# Swapping side chains on a minibinder for IFT20

The target, intraflagellar transport protein 20 (IFT20) from Ciliophora: MSQNAAVAITFDDNNQIRVLEADKYKETENLKNESLSFLKKIVNFNETVEGVIDVLNTQAHRIENEKLKSVGVRNKIEGESESRKRKAQELQSLINEKKMELERLQTEYELLLKVTAGQKLLIDKLTNNES

The starting binder, an 87-residue minibinder: MEENLARLEAAERSLEEKQGRVARILRNAERRRAEMDDDDDDDDIAAVDALIRNSRRLLIGIAQLLDDVRAVIRFARAYIAFNRANN

Modelled complex:
Amino acid sequence: MSQNAAVAITFDDNNQIRVLEADKYKETENLKNESLSFLKKIVNFNETVEGVIDVLNTQAHRIENEKLKSVGVRNKIEGESESRKRKAQELQSLINEKKMELERLQTEYELLLKVTAGQKLLIDKLTNNES
Amino acid sequence: MEENLARLEAAERSLEEKQGRVARILRNAERRRAEMDDDDDDDDIAAVDALIRNSRRLLIGIAQLLDDVRAVIRFARAYIAFNRANN
Repeated sequence: MSQNAAVAITFDDNNQIRVLEADKYKETENLKNESLSFLKKIVNFNETVEGVIDVLNTQAHRIENEKLKSVGVRNKIEGESESRKRKAQELQSLINEKKMELERLQTEYELLLKVTAGQKLLIDKLTNNES
Repeated sequence: MEENLARLEAAERSLEEKQGRVARILRNAERRRAEMDDDDDDDDIAAVDALIRNSRRLLIGIAQLLDDVRAVIRFARAYIAFNRANN
């Protein structure tokens, strides 16, 4: 009789008597408890997944930033190196050009000194021999 | 039970959304890996490979949990429908 089954006696953790339809109620309560336990595990796992996704996104962001940083530094270094090399070559060419001009001027000055000395000697001879 | 079913259904939708996000991360990492060659730093390559592995493993875990969640949802719906038909 179902009310006799509902009078089925069990003891809880406090040794209190419960009056239940034992088989039907236990099965339903057990299913409810198992569903709640599974739900708690799913919710906890879902929160953990969100945290792992945040870590994955952070890792992906770092990878992309290191790529952009590496490319930018490489391009900047290469550009500066080429600019410095070109400027150094231009300055060396100018230095060489000025060195050649200085040598030419020094040679011209030395020739002029020889001519001037010869002219002075001739003047001295003409002045002294007029006599 | 009906409240628990609603929470399970919300969890299903949340996991599906997360599955899509991880799949996108994986596709991007695979594309990045395909762009890398021997000139790239070994540590950078290892980091991309690890991201790919971790993303794939997470996708498998999400898929397995989704299967379980969907099975429990089907059971809960059937249980509720049975109780309504017999009450």

The binder's two helices lie along a helical stretch of the target. This site is largely hydrophobic, running from Leu31 through Phe38, Ile42 and Val49 to Ile63, with polar residues such as Asn46 and Glu50 alongside. Every structure and outcome here is computed, so even the plausible ones remain unmeasured predictions.

Each step makes one or more swaps in the incumbent, the best design so far, and is judged against it.

## 1. I62E

Binder Ile62, in helix 2, packs against target Val49. What happens to affinity with I62E?

Result: Predicted affinity falls. The variant has no reliable pose, but a likely cause is the loss of hydrophobic packing against the valine.

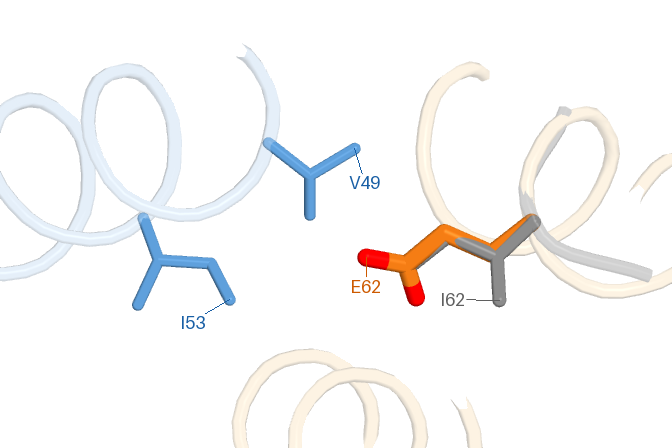
I62E laid onto the earlier pose near target Val49 and Ile53, with the old side chain gray, the new one orange and target residues blue. Throughout, dashed lines are the polar contacts of just the one model drawn; the text follows the consensus of the predictions, so the two can differ.

## 2. L8I/F75L

Binder Leu8, in helix 1, touches target Phe38 and Leu39, while Phe75, in helix 2, touches Leu31. Would L8I/F75L be a move backward?

Result: No, the prediction is closer to standing still. Ile8 keeps only Leu39 and Leu75 has no lasting contact, so the lost packing appears dispensable.

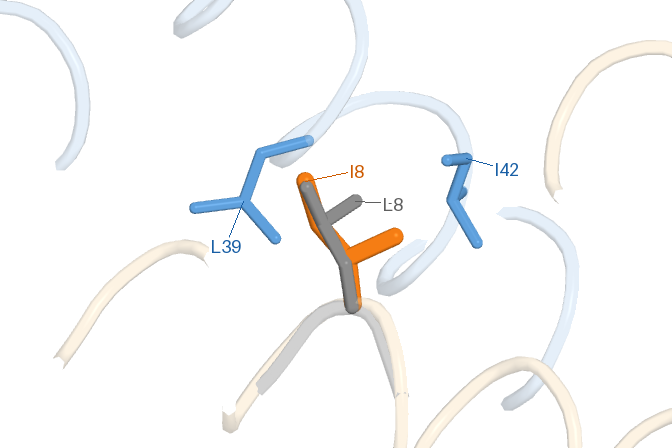
L8I near target Leu39 and Ile42, with the old binder laid onto the new pose.

## 3. M1Q

Met1, at the binder's tip, has no stable hold on the target. Would skipping M1Q mean missing a better binder?

Result: No, it is predicted to bind about the same. Gln1 only grazes target Lys32, probably too lightly to matter.

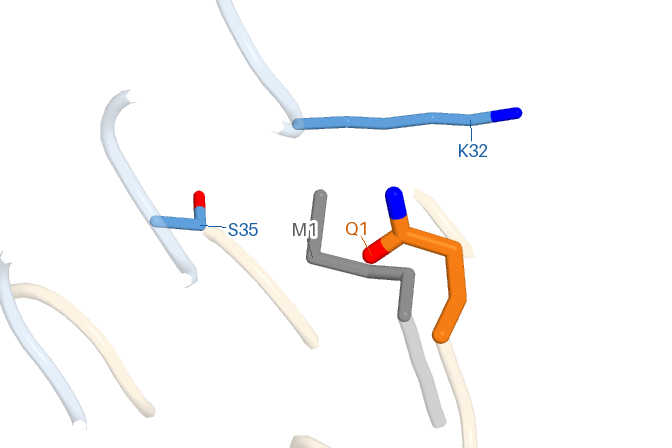
M1Q beside target Lys32 and Ser35.

## 4. L58Y

Binder Leu58, in helix 2, rests on target Val49 and Val52. Does L58Y strengthen or weaken the complex?

Result: It weakens the modelled complex, and no trustworthy pose emerges. Tyrosine's rigid ring and hydroxyl may not fit where leucine meets the valines.

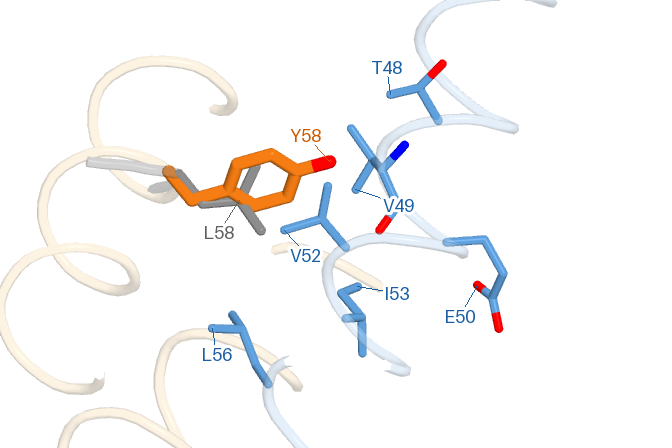
L58Y laid onto the earlier pose among target Val49, Val52, Ile53 and Leu56.

## 5. I62Q

Back to binder Ile62 and its contact with target Val49. What does I62Q do to the strength of the complex?

Result: It lowers the predicted strength, again leaving the pose uncertain. Neutral glutamine loses as glutamate does, which suggests that this position needs a hydrophobic side chain, beyond simply avoiding charge.

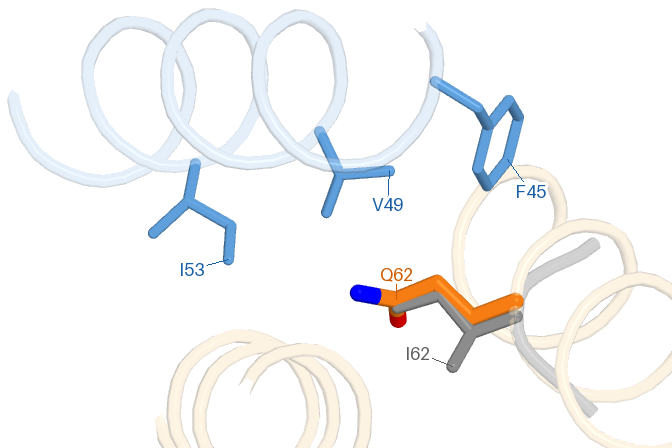
I62Q laid onto the earlier pose near target Phe45, Val49 and Ile53.

## 6. I25N

Binder Ile25, in helix 1, lies against target Leu56 and Asn57. Can I25N be considered beneficial?

Result: No, it is predicted to be detrimental, with no dependable pose. Asparagine presumably covers the leucine poorly, and it is also a weak helix former.

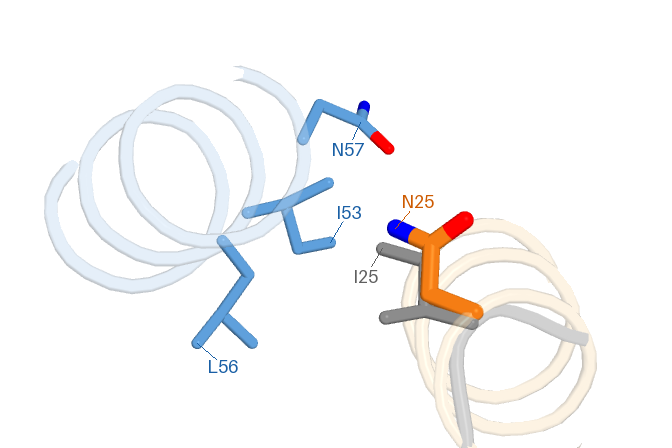
I25N laid onto the earlier pose near target Ile53, Leu56 and Asn57.

## 7. Y79H

Binder Tyr79, late in helix 2, brushes target Thr28 and Leu31. How does affinity respond to Y79H?

Result: Predicted affinity holds steady. His79 makes no consistent contact, but there seems to be little to lose here.

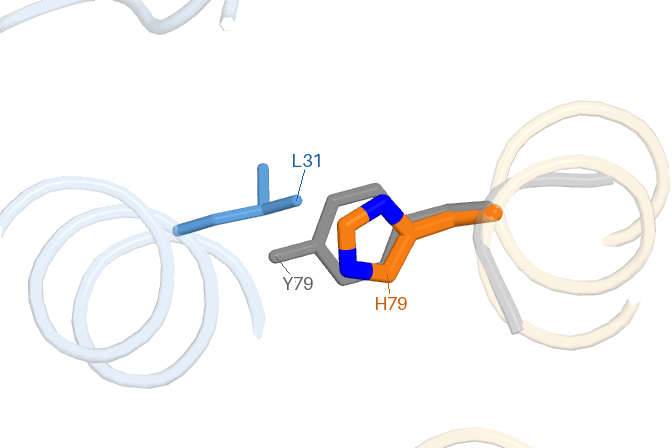
Y79H near target Leu31, with the old binder laid onto the new pose.

## 8. M1L/A47V

Binder Met1 has no regular partner, while Ala47, in helix 2, packs against target Ile63. Would M1L/A47V set the binder back?

Result: Yes, predicted binding worsens, and the pose is unresolved. Valine's branching may suit the helix poorly, but neither swap is tested alone, so the cause stays open.

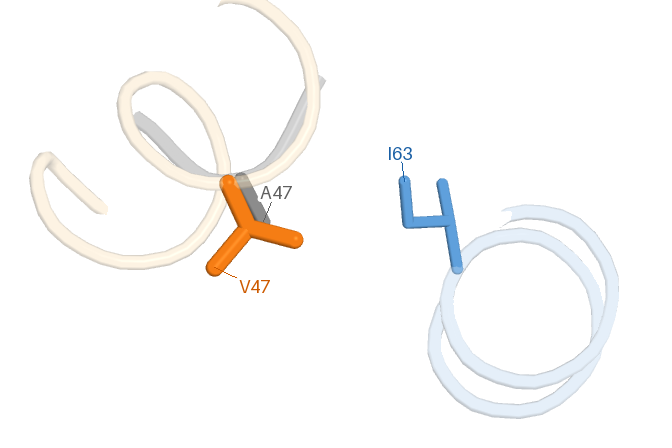
A47V laid onto the earlier pose beside target Ile63.

## 9. N4I

Binder Asn4, early in helix 1, skims target Ser35, Leu36 and Leu39. Would passing over N4I cost us a better binder?

Result: Yes, it is predicted to bind better and becomes the incumbent. Ile4 packs against Ser35 and Leu36, likely burying surface that the polar asparagine barely reaches. Elsewhere, binder Ile25 loses touch with target Leu56.

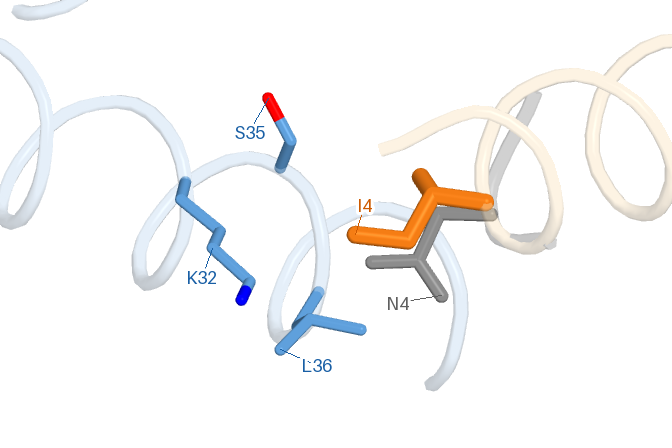
N4I near target Lys32, Ser35 and Leu36, with the old binder laid onto the new pose.

## 10. A11Q

Binder Ala11, in helix 1, only just reaches target Ile42 and Asn46. Does A11Q tighten or loosen the complex?

Result: It tightens the modelled complex greatly and is carried forward. Gln11 packs against Ile42 and Val43 and hydrogen-bonds to Asn46. Glutamine seems well matched to this mixed patch, with a carbon stem for the hydrophobic residues and an amide for the asparagine.

Binder Ile25 also regains target Leu56, and binder Arg57 no longer sits near the like-charged target Lys99.

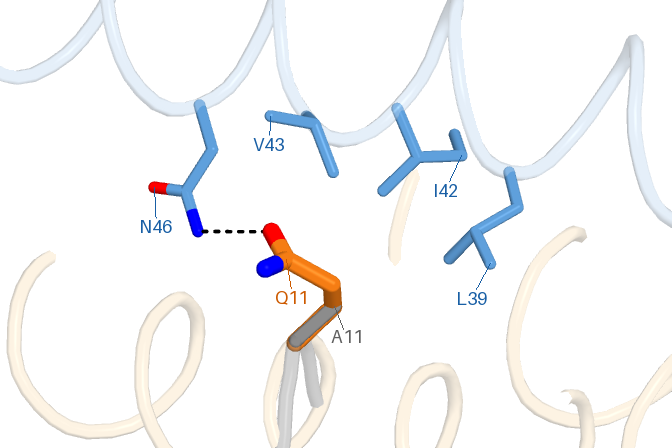
A11Q among target Leu39, Ile42, Val43 and Asn46, with the old binder laid onto the new pose.

## 11. I4N/Q11L

Binder Ile4 covers target Ser35 and Leu36, while Gln11 contacts Ile42 and Val43 and bonds to Asn46. What does I4N/Q11L do to the complex?

Result: It sharply weakens predicted binding. Asn4 merely grazes Leu36 and Leu39, and Leu11 keeps the packing but cannot make the hydrogen bond. Binder Leu15 gains target Phe45, while Leu8 loses Phe38. Both swaps may contribute to the drop.

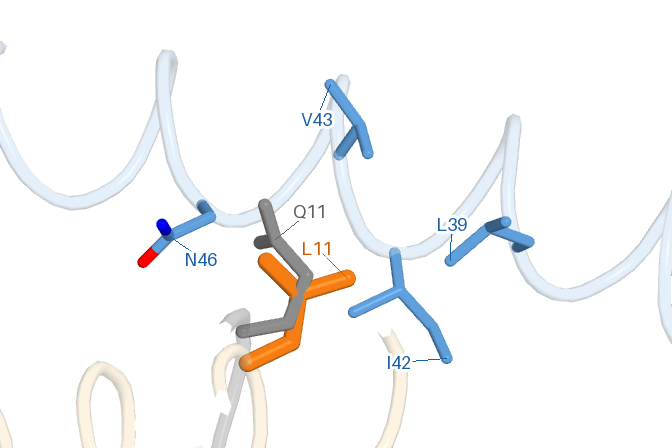
Q11L among target Leu39, Ile42, Val43 and Asn46.

## 12. Q11L

Now binder Ile4 stays, and only Gln11, the partner of target Ile42, Val43 and Asn46, changes. Is Q11L beneficial on its own?

Result: No, it is detrimental in the model. Leu11 touches all those residues and adds Leu39, yet the extra packing apparently cannot replace the hydrogen bond. The loss is smaller than in step 11, consistent with Ile4 making its own contribution.

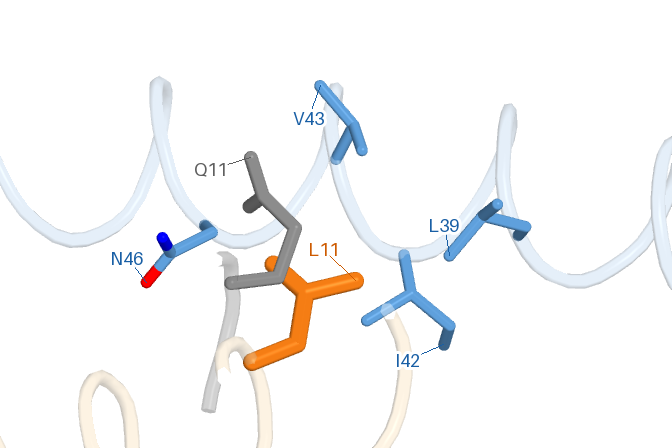
The single swap Q11L beside target Leu39, Ile42, Val43 and Asn46.

## 13. N54D

Binder Asn54, in helix 2, lightly touches target Leu56 and Gln59. What happens to affinity with N54D?

Result: Computed affinity stays level. Asp54 brushes the same residues plus Gln92, probably too loosely for its charge to count.

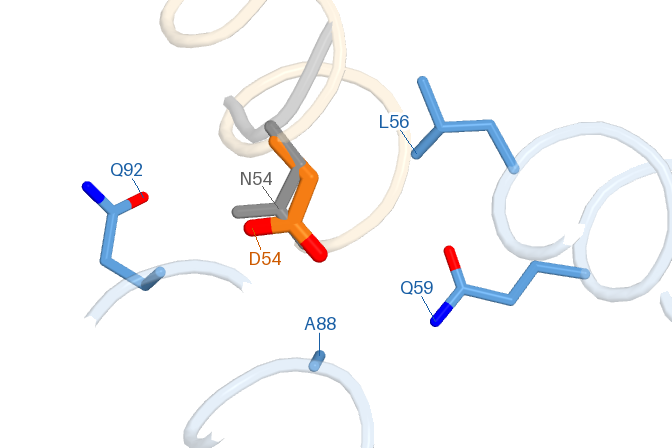
N54D near target Leu56, Gln59 and Gln92, with the old binder laid onto the new pose.

## 14. R7K/A47E

Binder Arg7, in helix 1, leans on target Leu39, and Ala47 on Ile63. Would R7K/A47E lose ground?

Result: No, predicted binding stays about where it is. Lys7 keeps Leu39. Glu47 packs against Gln59 and Ile63, makes a backbone hydrogen bond with Gln59 and forms a salt bridge with Arg62. Binder Leu51 also picks up target Gln59. These added contacts do not explain the flat outcome.

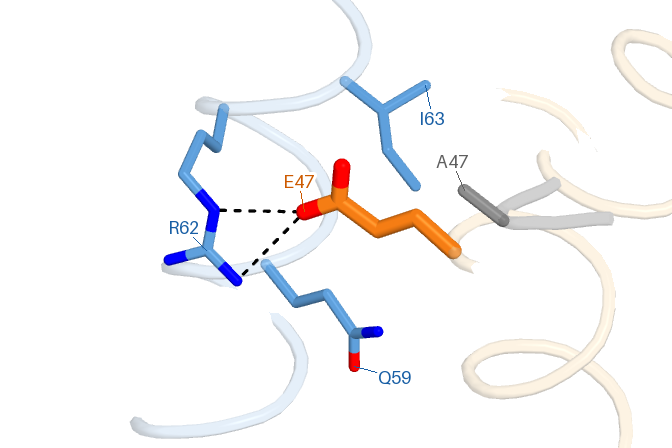
A47E beside target Gln59, Arg62 and Ile63.

## 15. D68A/A76L

In helix 2, binder Asp68 barely meets target Phe38, and Ala76 has no settled contact. Would leaving out D68A/A76L mean missing a better binder?

Result: Yes, the pair is predicted to bind better and joins the incumbent. Ala68 packs against Phe38, while Leu76 brushes Ser35. Removing a charge beside the aromatic ring could help, as could leucine's added bulk, but the two effects cannot be separated.

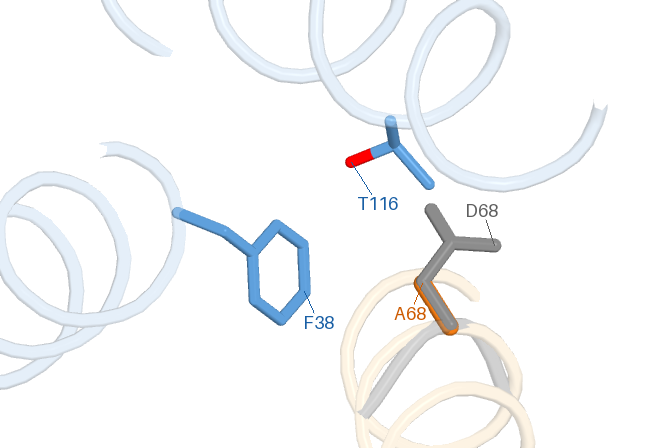
D68A near target Phe38 and Thr116, with the old binder laid onto the new pose.

## 16. R31E/N83E

Neither binder Arg31, in helix 1, nor Asn83, in helix 2, stays in contact with the target. Does R31E/N83E strengthen or weaken the complex?

Result: Neither, according to the prediction. Glu31 remains unengaged and Glu83 only skims target Thr28, so both probably lie too far out to matter.

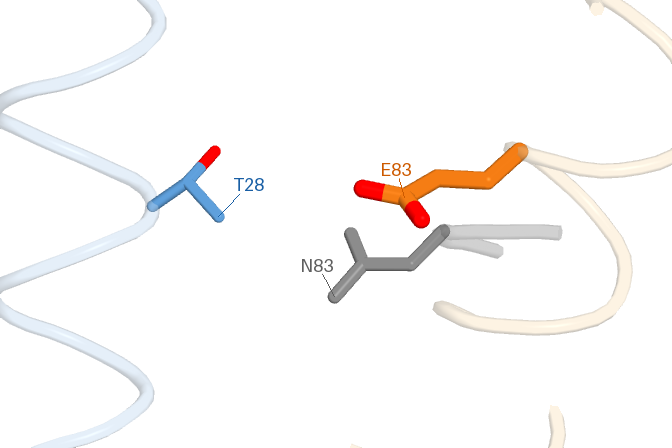
N83E near target Thr28.

## What this target wants

The best design comes from step 15 and carries N4I/A11Q/D68A/A76L: MEEILARLEAQERSLEEKQGRVARILRNAERRRAEMDDDDDDDDIAAVDALIRNSRRLLIGIAQLLDAVRAVIRFLRAYIAFNRANN

It is predicted to bind far better than the starting design, with a confidently modelled interface.

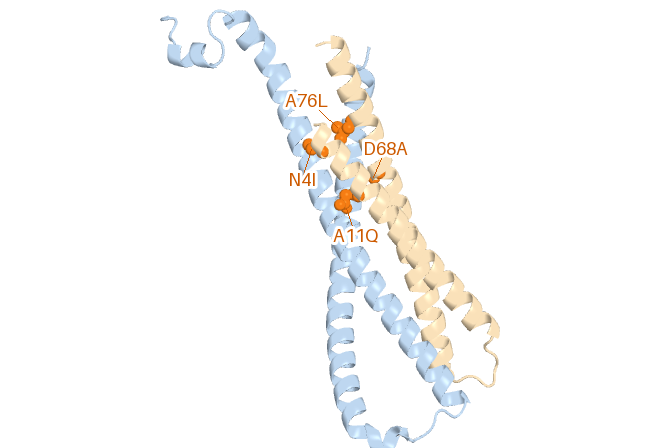
The final complex, with the target pale blue, the binder pale orange and side chains that differ from the start shown as orange spheres.

The predictions favor hydrophobic side chains along the target's hydrophobic stripe: binder Ile4 on Leu36, Ile25 on Leu56, Leu58 on Val49 and Val52, and Ile62 on Val49. Binder Leu51, Leu65, Val69 and Val72 extend that packing, though none is tested. Ala68, against target Phe38, is favored together with Leu76.

At binder position 11, the model prefers a side chain that both packs and hydrogen-bonds to target Asn46, as glutamine does. Binder Ser14 and Lys18 also bond to Asn46, and Lys18 and Arg21 form salt bridges with target Glu50, although these too are untested.

The predictions argue against polar replacements at binder positions 4, 25 and 62, tyrosine at 58, leucine at 11 and the M1L/A47V pair. The swaps tried at peripheral positions 31, 54, 79 and 83 leave predicted binding essentially unchanged.